# Interface edits in a minibinder against proteasome assembly chaperone 3

The target was proteasome assembly chaperone 3 from Triparma.

Target sequence: MLPPFSTSTLSISDAAYDAAIPISITVHLFPDRTLITISQLPAFGTILVSSITHSASSNKSTYNVTVLLGRRDDDILSVYCRQIIEKVSTFDDSVKSGKPIMFMIGLKEEGKRRGAFVEISNEVLRLYHGLKRD

Starting binder sequence: EEEDEEEVPLEDLDEELQDASIESREEEIDGRKYFVIVLRAREPSGRPVSVRLFYDERTGRTTLKAFRRKV

Folding the sequences together gives this model.
Amino acid sequence: MLPPFSTSTLSISDAAYDAAIPISITVHLFPDRTLITISQLPAFGTILVSSITHSASSNKSTYNVTVLLGRRDDDILSVYCRQIIEKVSTFDDSVKSGKPIMFMIGLKEEGKRRGAFVEISNEVLRLYHGLKRD
Amino acid sequence: EEEDEEEVPLEDLDEELQDASIESREEEIDGRKYFVIVLRAREPSGRPVSVRLFYDERTGRTTLKAFRRKV
């Protein structure tokens, strides 16, 4: 029996781009990690792992993002992944307690723009919320 | 095997993996089924590679492995 998962296809409506490009998004809630995949047409591949270290004694959280594979000069993906895990931690206690989120990302440059990634991030969170309600 | 591929340490893959796509599939290894998320790509040389996350239903664990086409 497979762990909970959900998938969606998002069409980017960024005005700077002349056509809707489908982006396939999947969220898998495996027992030992969450996997989020974000796939536009073939592009540079990036794999990142993010996690939270939370100290109950100090009530402080540290957000970690490590690029496992991909271009090191692509800092924007790390910023985006940190933003996603921060938001997920507000409703997924296992992630707040240290369960990692792995990202497998294949985005072209237009998919990395702030406006496009806001749409992507919102869809990731929508899928994730749906899985937690079930 | 027919794939002519080998498992390699993840750090051995080139950092500029091109033409990446992501898919899922089932694989059977030694009579056991795994659910696998696969990132396929090519190194700048054109050499096919893949990074696969295997889910083992028996243990509930996931394992990340990298593969590269043999020369």

All structures and binding effects were predicted by computation, and none was measured experimentally.

## The binder loop and central strands

With A20L+F35L in the starting binder, predicted binding went down. In the binder loop, L20 kept the backbone hydrogen bond to target A43 and added contacts with target G45 and G106, but neighbouring D19 lost its own bond to A43. On strand 3, replacing phenylalanine with leucine exchanged target L2 and H28 for P3 while retaining F30. Either edit could have been responsible, and the start remained the working design.

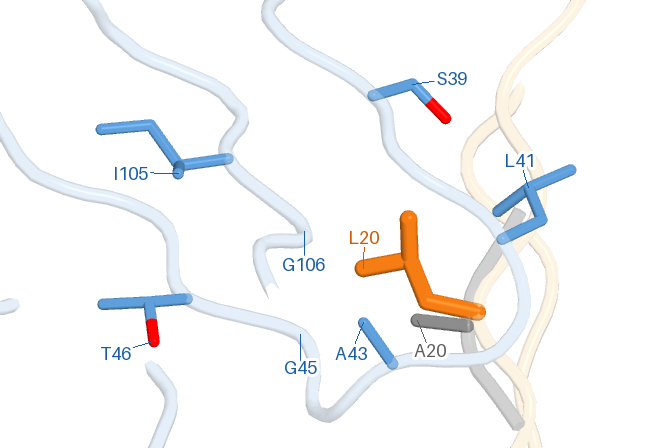
A20L is shown with the old side chain in gray, the new one in orange, and target residues including A43, G45 and G106 in blue. Dashes in these pictures mark polar contacts in a single prediction; some don't hold up in repeat predictions, and the text doesn't count them.

A20Q+L39Y+L53M probably left the binder holding the target less tightly, according to the prediction. Each new side chain reached further: Q20 to target F44 and G45, Y39 on strand 3 to target G45, and M53 on strand 4 to target M102. However, binder D19 again lost its backbone bond, and binder I22 separated from target S39 and I105.

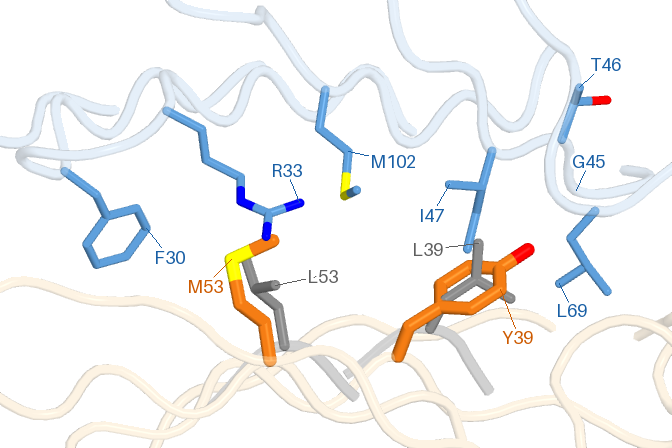
L53M and L39Y are shown with target F30, R33, G45, I47 and M102.

Predicted binding after L10I+A20F+L53Y was greatly reduced. Binder loop residue 10 moved from target L68 to L69, F20 lay against target F44 and G45, and Y53 added target M102 and M104. Meanwhile, the backbone bonds from binder residues 17, 19 and 20 to target G45 and A43 disappeared, suggesting that extra aromatic surface was poor compensation for an unpaired loop.

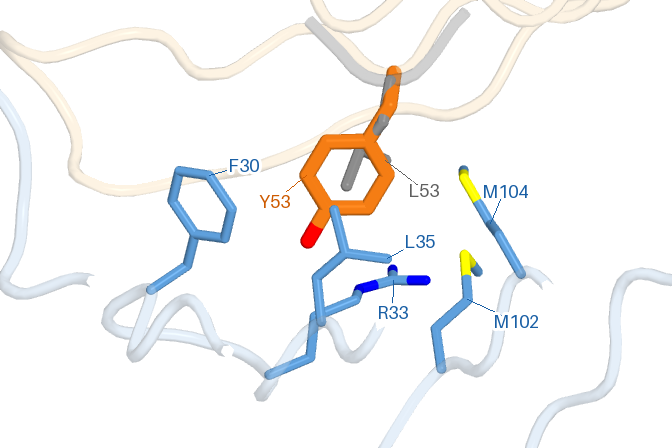
L53Y is shown among target F30, R33, L35, M102 and M104.

When Q18V+I37S was made, computed binding went down. In the loop, V18 still met target F44, as glutamine had. On strand 3, isoleucine had rested against target H28 and L35, whereas serine only grazed them. Serine may have been too small for this site, although the mutant also lost packing between binder Y55 and target L2, and between binder E57 and target M1.

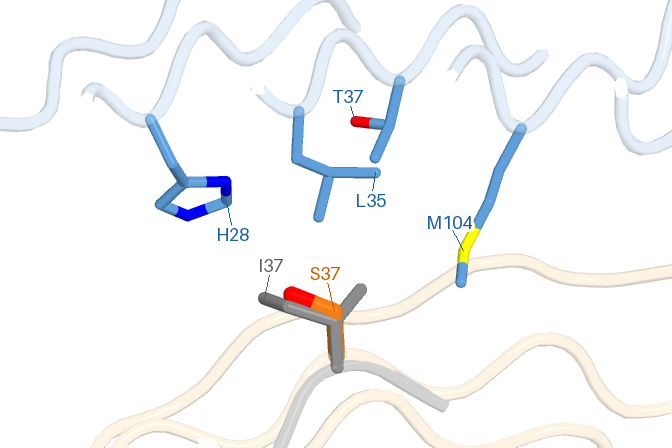
I37S is shown opposite target H28, L35, T37 and M104.

E16D+Q18V was predicted to leave the binder attached about as tightly as before. The shorter aspartate preserved the salt bridge to target R71 without the glutamate's packing, and V18 made no lasting contact with target F44. These loop side-chain contacts therefore seemed dispensable. Neither edit was carried forward.

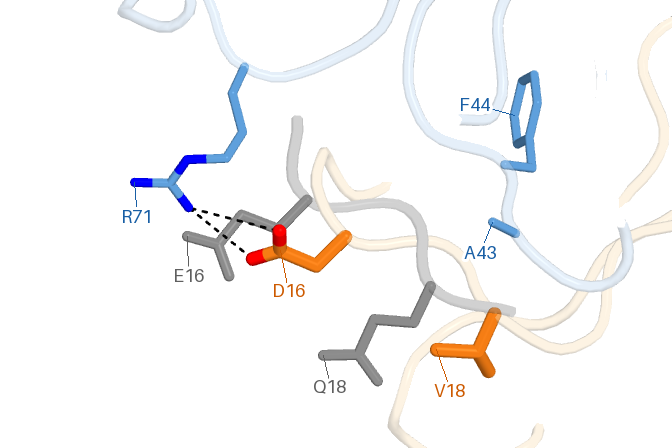
E16D and Q18V are shown near target A43, F44 and R71.

## The target's sheet and N-terminus

Modelled binding after D14K+F35V was reduced. Binder D14 had only brushed target L69, and lysine found no stable partner there. Binder F35 had spanned target L2, H28 and F30, but valine reached only L2. Loss of the broad aromatic ring was the more plausible cause, although the charge reversal was not tested separately.

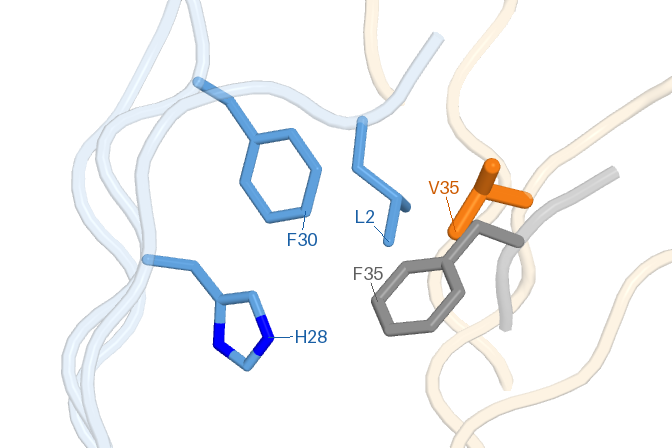
F35V is shown with target L2, H28 and F30.

With I37T+E57F, predicted binding went up. Threonine, branched like isoleucine but smaller, stayed against target L35 and gave up H28. In the loop after strand 4, F57 replaced the glutamate's hydrogen bond to the target M1 backbone with nonpolar packing across M1 and L2. Covering this hydrophobic N-terminus may have helped, but neither edit was isolated. The gain came despite loss of the salt bridge from binder E16 to target R71, and this mutant became the working design.

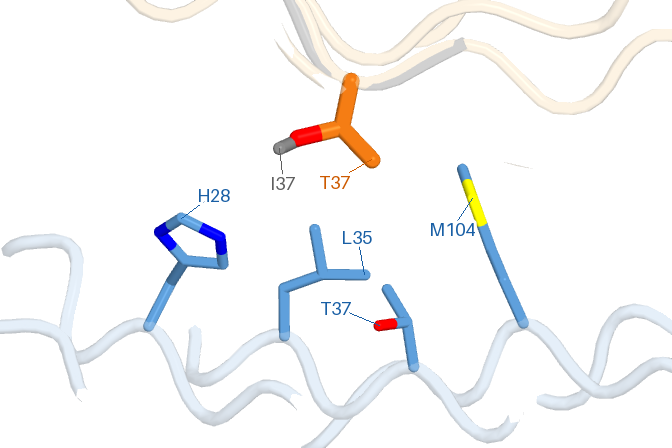
I37T is shown facing target H28, L35, T37 and M104.

Q18P+T37I+F57L probably loosened the binder's predicted hold on the target. P18 maintained contact with target F44, the restored isoleucine regained target H28, and the salt bridge to target R71 returned. L57, however, scarcely reached target M1 and lost L2. This was consistent with a useful role for the ring at 57, without excluding a cost from proline or isoleucine.

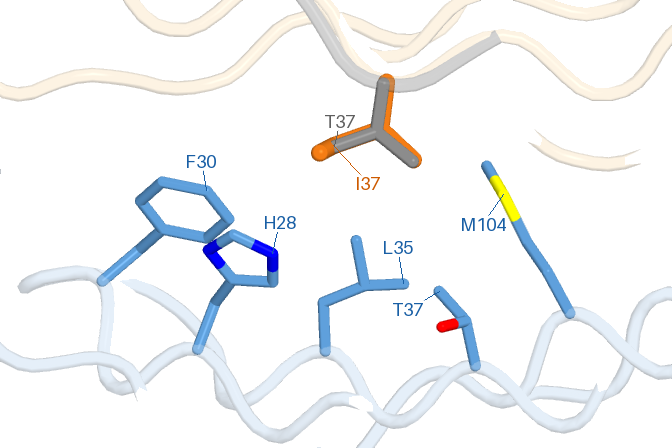
T37I is shown beside target H28, F30, L35 and M104.

Computed binding after F35L+L53M was reduced. Leucine at binder position 35 retained target F30 but lost L2 and H28, while M53 retained target F30 and L35 but lost R33. Both edits conserved hydrophobicity, so side-chain shape appeared to matter on this face. Added contacts from binder E15 and E16 to target G70 and R71 did not make up the difference.

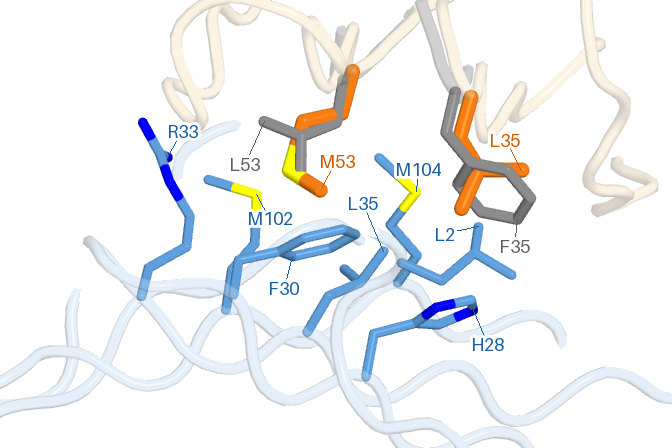
L53M and F35L are shown with target L2, H28, F30, R33 and L35.

When L53Y+Y55F+F57V was introduced, predicted binding fell sharply. The original side chains had covered a patch extending from target M1, L2 and P3 to F30, R33 and L35. The mutant could not be placed reliably on the target, so there were no new contacts from which to explain the loss.

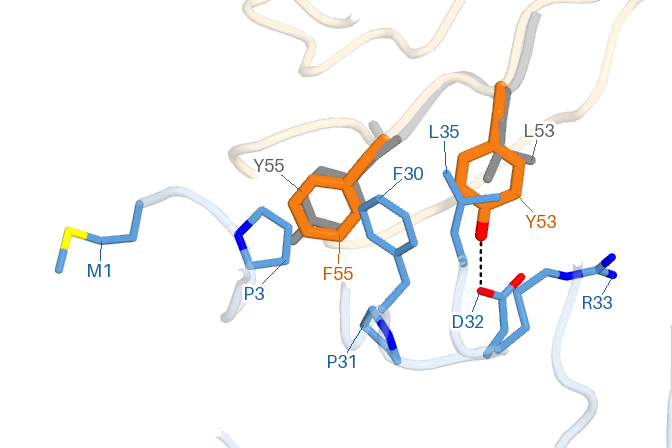
L53Y and Y55F are shown with target P3, F30, P31, R33 and L35.

## Target H28 and the flanking loops

E11S+S24Q+V51A was predicted to leave the binder gripping the target more tightly. Loop residue 11 had no persistent contact before or after. On strand 2, the longer Q24 formed a hydrogen bond to target H28, which serine had only grazed, while A51 on strand 4 largely gave up valine's contact with target I47. Elsewhere, binder T37 gained target M104, and binder L53 and Y55 lost target F30 and P31, respectively. The benefit could have come from the new bond or from a subtle resettling of the sheet. All three edits entered the working design.

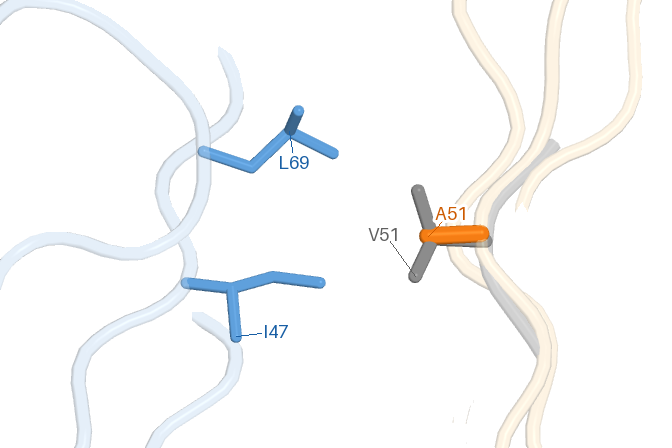
V51A is shown next to target I47 and L69.

Predicted binding after A20H+Q24Y+T37N was essentially unchanged. H20 kept the backbone bond to target A43, added a hydrogen bond to target S39 and nestled among target L41, F44, G45 and G106. Y24 left target H28 for F5, while N37 took up hydrogen bonding to H28. Gains and losses may have cancelled. Binder D19 lost its backbone bond here too, so that loss alone was an insufficient explanation for the earlier mutants at position 20. The working design was retained.

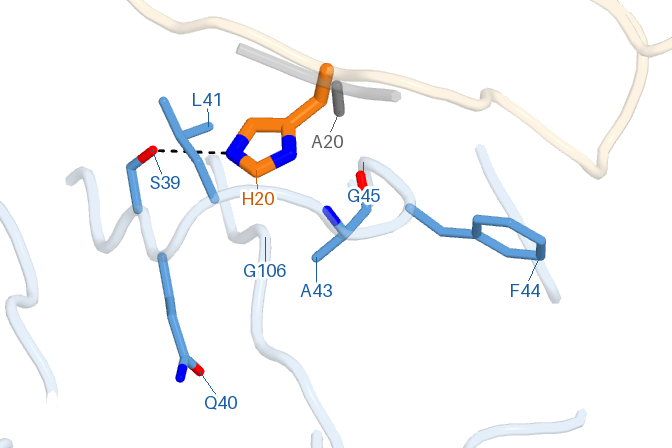
A20H is shown among target S39, L41, A43, F44, G45 and G106.

With E15K+A20K+F57Y, modelled binding dropped steeply. Y57 covered target M1 and L2 as phenylalanine had, but neither lysine kept a steady contact, and the binder shifted on the target. Its loop lost backbone bonds to target A43, G45 and R71, along with the salt bridge from binder E16. Positive charge introduced near target R71 and R72 may have helped to displace the loop.

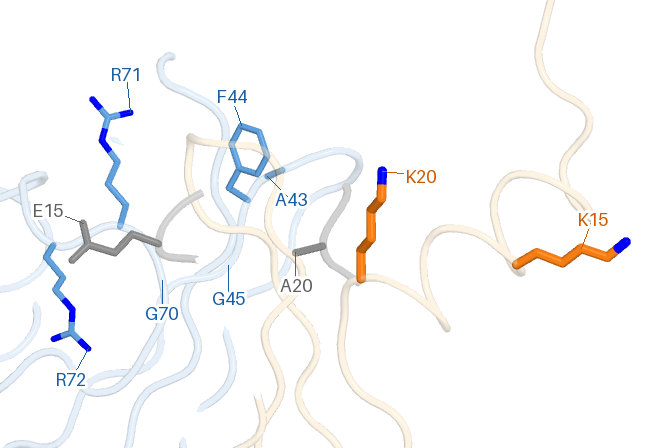
A20K and E15K are shown with target A43, G45, G70, R71 and R72.

## The target's P31–D32 turn and adjoining sheet

Y55F+G60H probably left the binder's computed affinity where it had been. On strand 4, F55 met target L2, P3 and F30 just as tyrosine had, suggesting that the hydroxyl contributed little. On strand 5, H60 remained at the fringe of target P31 and D32, like the glycine before it. The edits were not adopted.

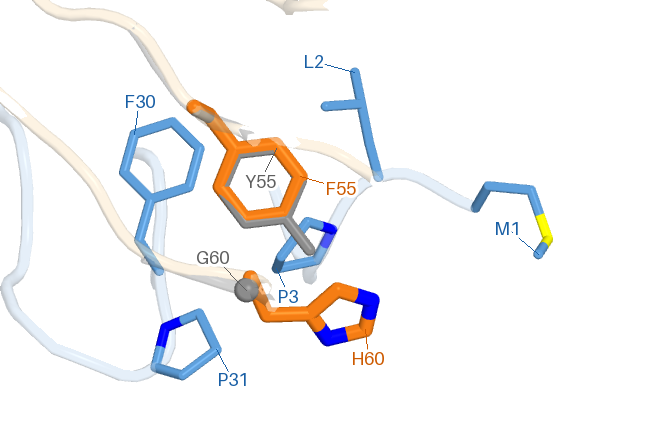
Y55F and G60H are shown near target L2, P3, F30 and P31.

Expected binding after Q24S+G60V was about the same. Returning to serine removed the hydrogen bond to target H28, and V60 made only glancing contact with target P31. Unless valine compensated, the Q24 bond was unlikely to account by itself for the earlier gain from E11S+S24Q+V51A. The working design kept Q24 and G60.

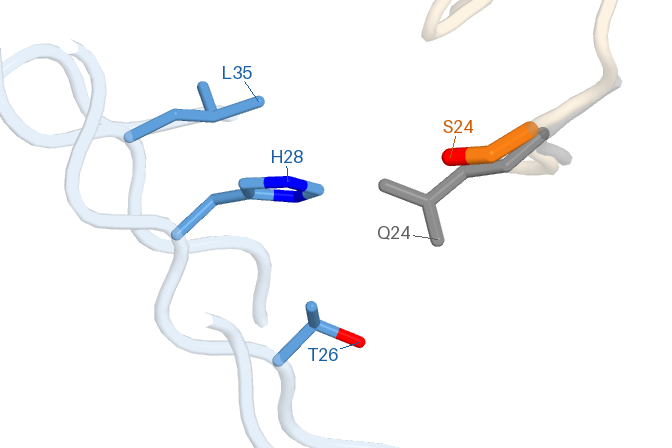
Q24S is shown opposite target T26, H28 and L35.

When F35H+T37L+R61Y was made, predicted binding went far down. H35 held only target L2, while L37 took over target H28 and F30 and lost M104. On strand 5, Y61 leaned against target D32, which arginine had hardly reached. Binder Q24 lost its bond to target H28, and binder L53 parted from target R33. A larger residue at 37 apparently could not stand in for the phenylalanine at 35.

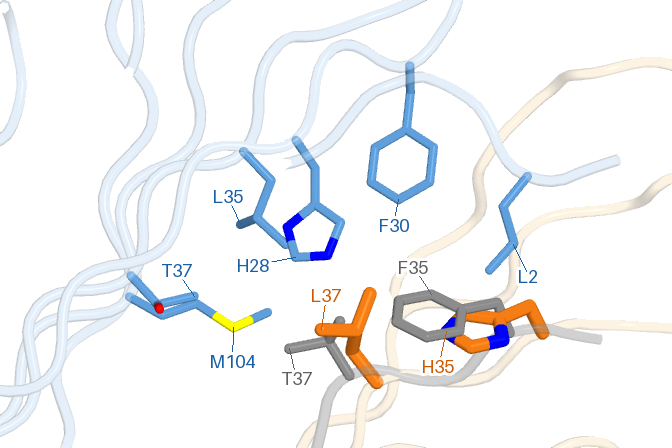
T37L and F35H are shown with target L2, H28, F30, L35 and M104.

E15N+T37L+T62Y was predicted to leave the binder much more weakly bound. No trustworthy arrangement of the complex emerged, so the new contacts were unknown. Previously, E15 had engaged target G70 and R71, binder T37 had met target L35 and M104, and T62 on strand 5 had hydrogen-bonded to target D32 and R33. A bulky tyrosine might not have fitted that compact polar site, but the other edits could also have contributed.

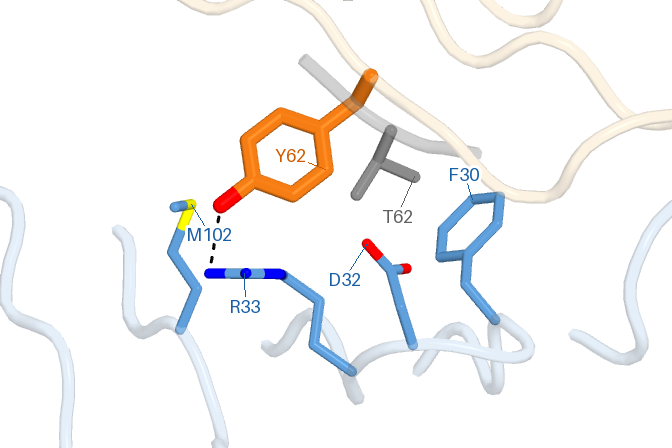
T62Y is shown with target F30, D32, R33 and M102.

Computed binding after L39N+L53F was severely reduced. Binder L39 had lain against target G45, I47 and M104, whereas the polar asparagine left that patch for target F44. F53 added target F30 and M104, yet binder L17 and D19 lost their backbone bonds to target G45 and A43. Lost hydrophobic packing at 39, extra bulk at 53, or both may have unseated the loop. The mutant was set aside.

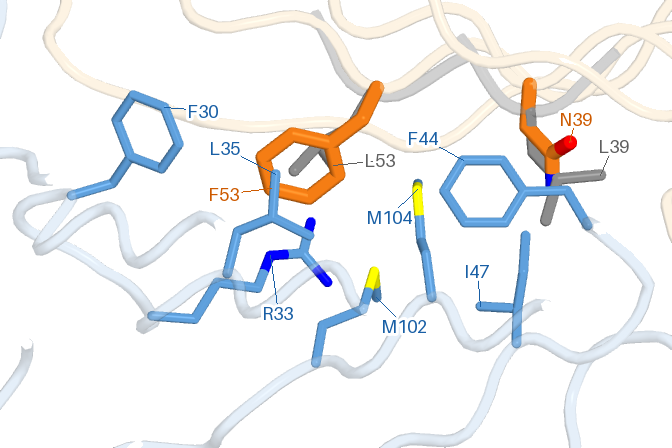
L53F and L39N are shown among target F30, R33, F44, I47, M102 and M104.

## The interface as a whole

The best design combined E11S+S24Q+I37T+V51A+E57F. It was predicted to bind far better than the start, and its interface was modelled with confidence.

Final binder sequence: EEEDEEEVPLSDLDEELQDASIEQREEEIDGRKYFVTVLRAREPSGRPVSARLFYDFRTGRTTLKAFRRKV

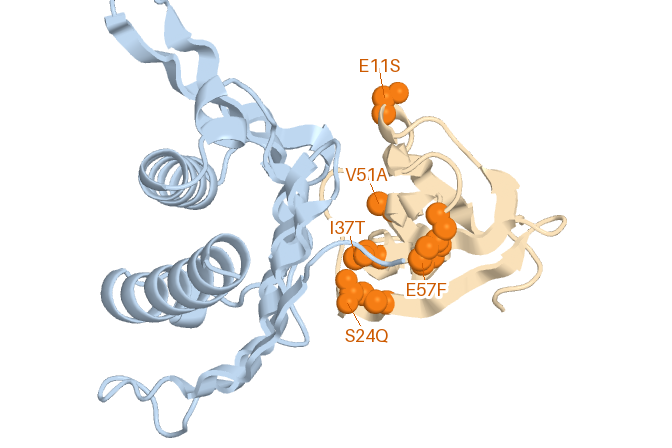
The final complex is shown with the target in pale blue, the binder in pale orange, and side chains that differ from the start as orange spheres.

The predictions favored a closely fitted hydrophobic face over the target's sheet. Binder F35 spanned target L2, H28 and F30; binder I22 and L39 met target M104; and binder L53 and L64 met target M102. At the target's N-terminus, the favored side chains were aromatic, with tyrosine or phenylalanine at binder position 55 and phenylalanine at 57. Modest polar residues suited position 37, where threonine accompanied a gain and asparagine was tolerated, and position 62, where threonine bonded to target D32 and R33.

The predictions also favored keeping the backbone of binder residues 15–20 paired with target A43, G45 and R71. Every mutant seen to lose the bond from binder L17 to target G45 fared far worse, whereas the salt bridge to target R71 came and went without tracking the outcome.

Because edits were always combined, the cautions remained inferences. The predictions argued against replacing binder F35 or L53, especially with an aromatic residue at 53, and against serine or leucine at 37, asparagine or tyrosine at 39, tyrosine at 62, and lysines at 15 and 20. Among replacements for binder A20, only histidine appeared in a mutant that held its ground. Overall, they favored preserving the fit of the sheet and the pairing of the loop over adding contacts through larger side chains.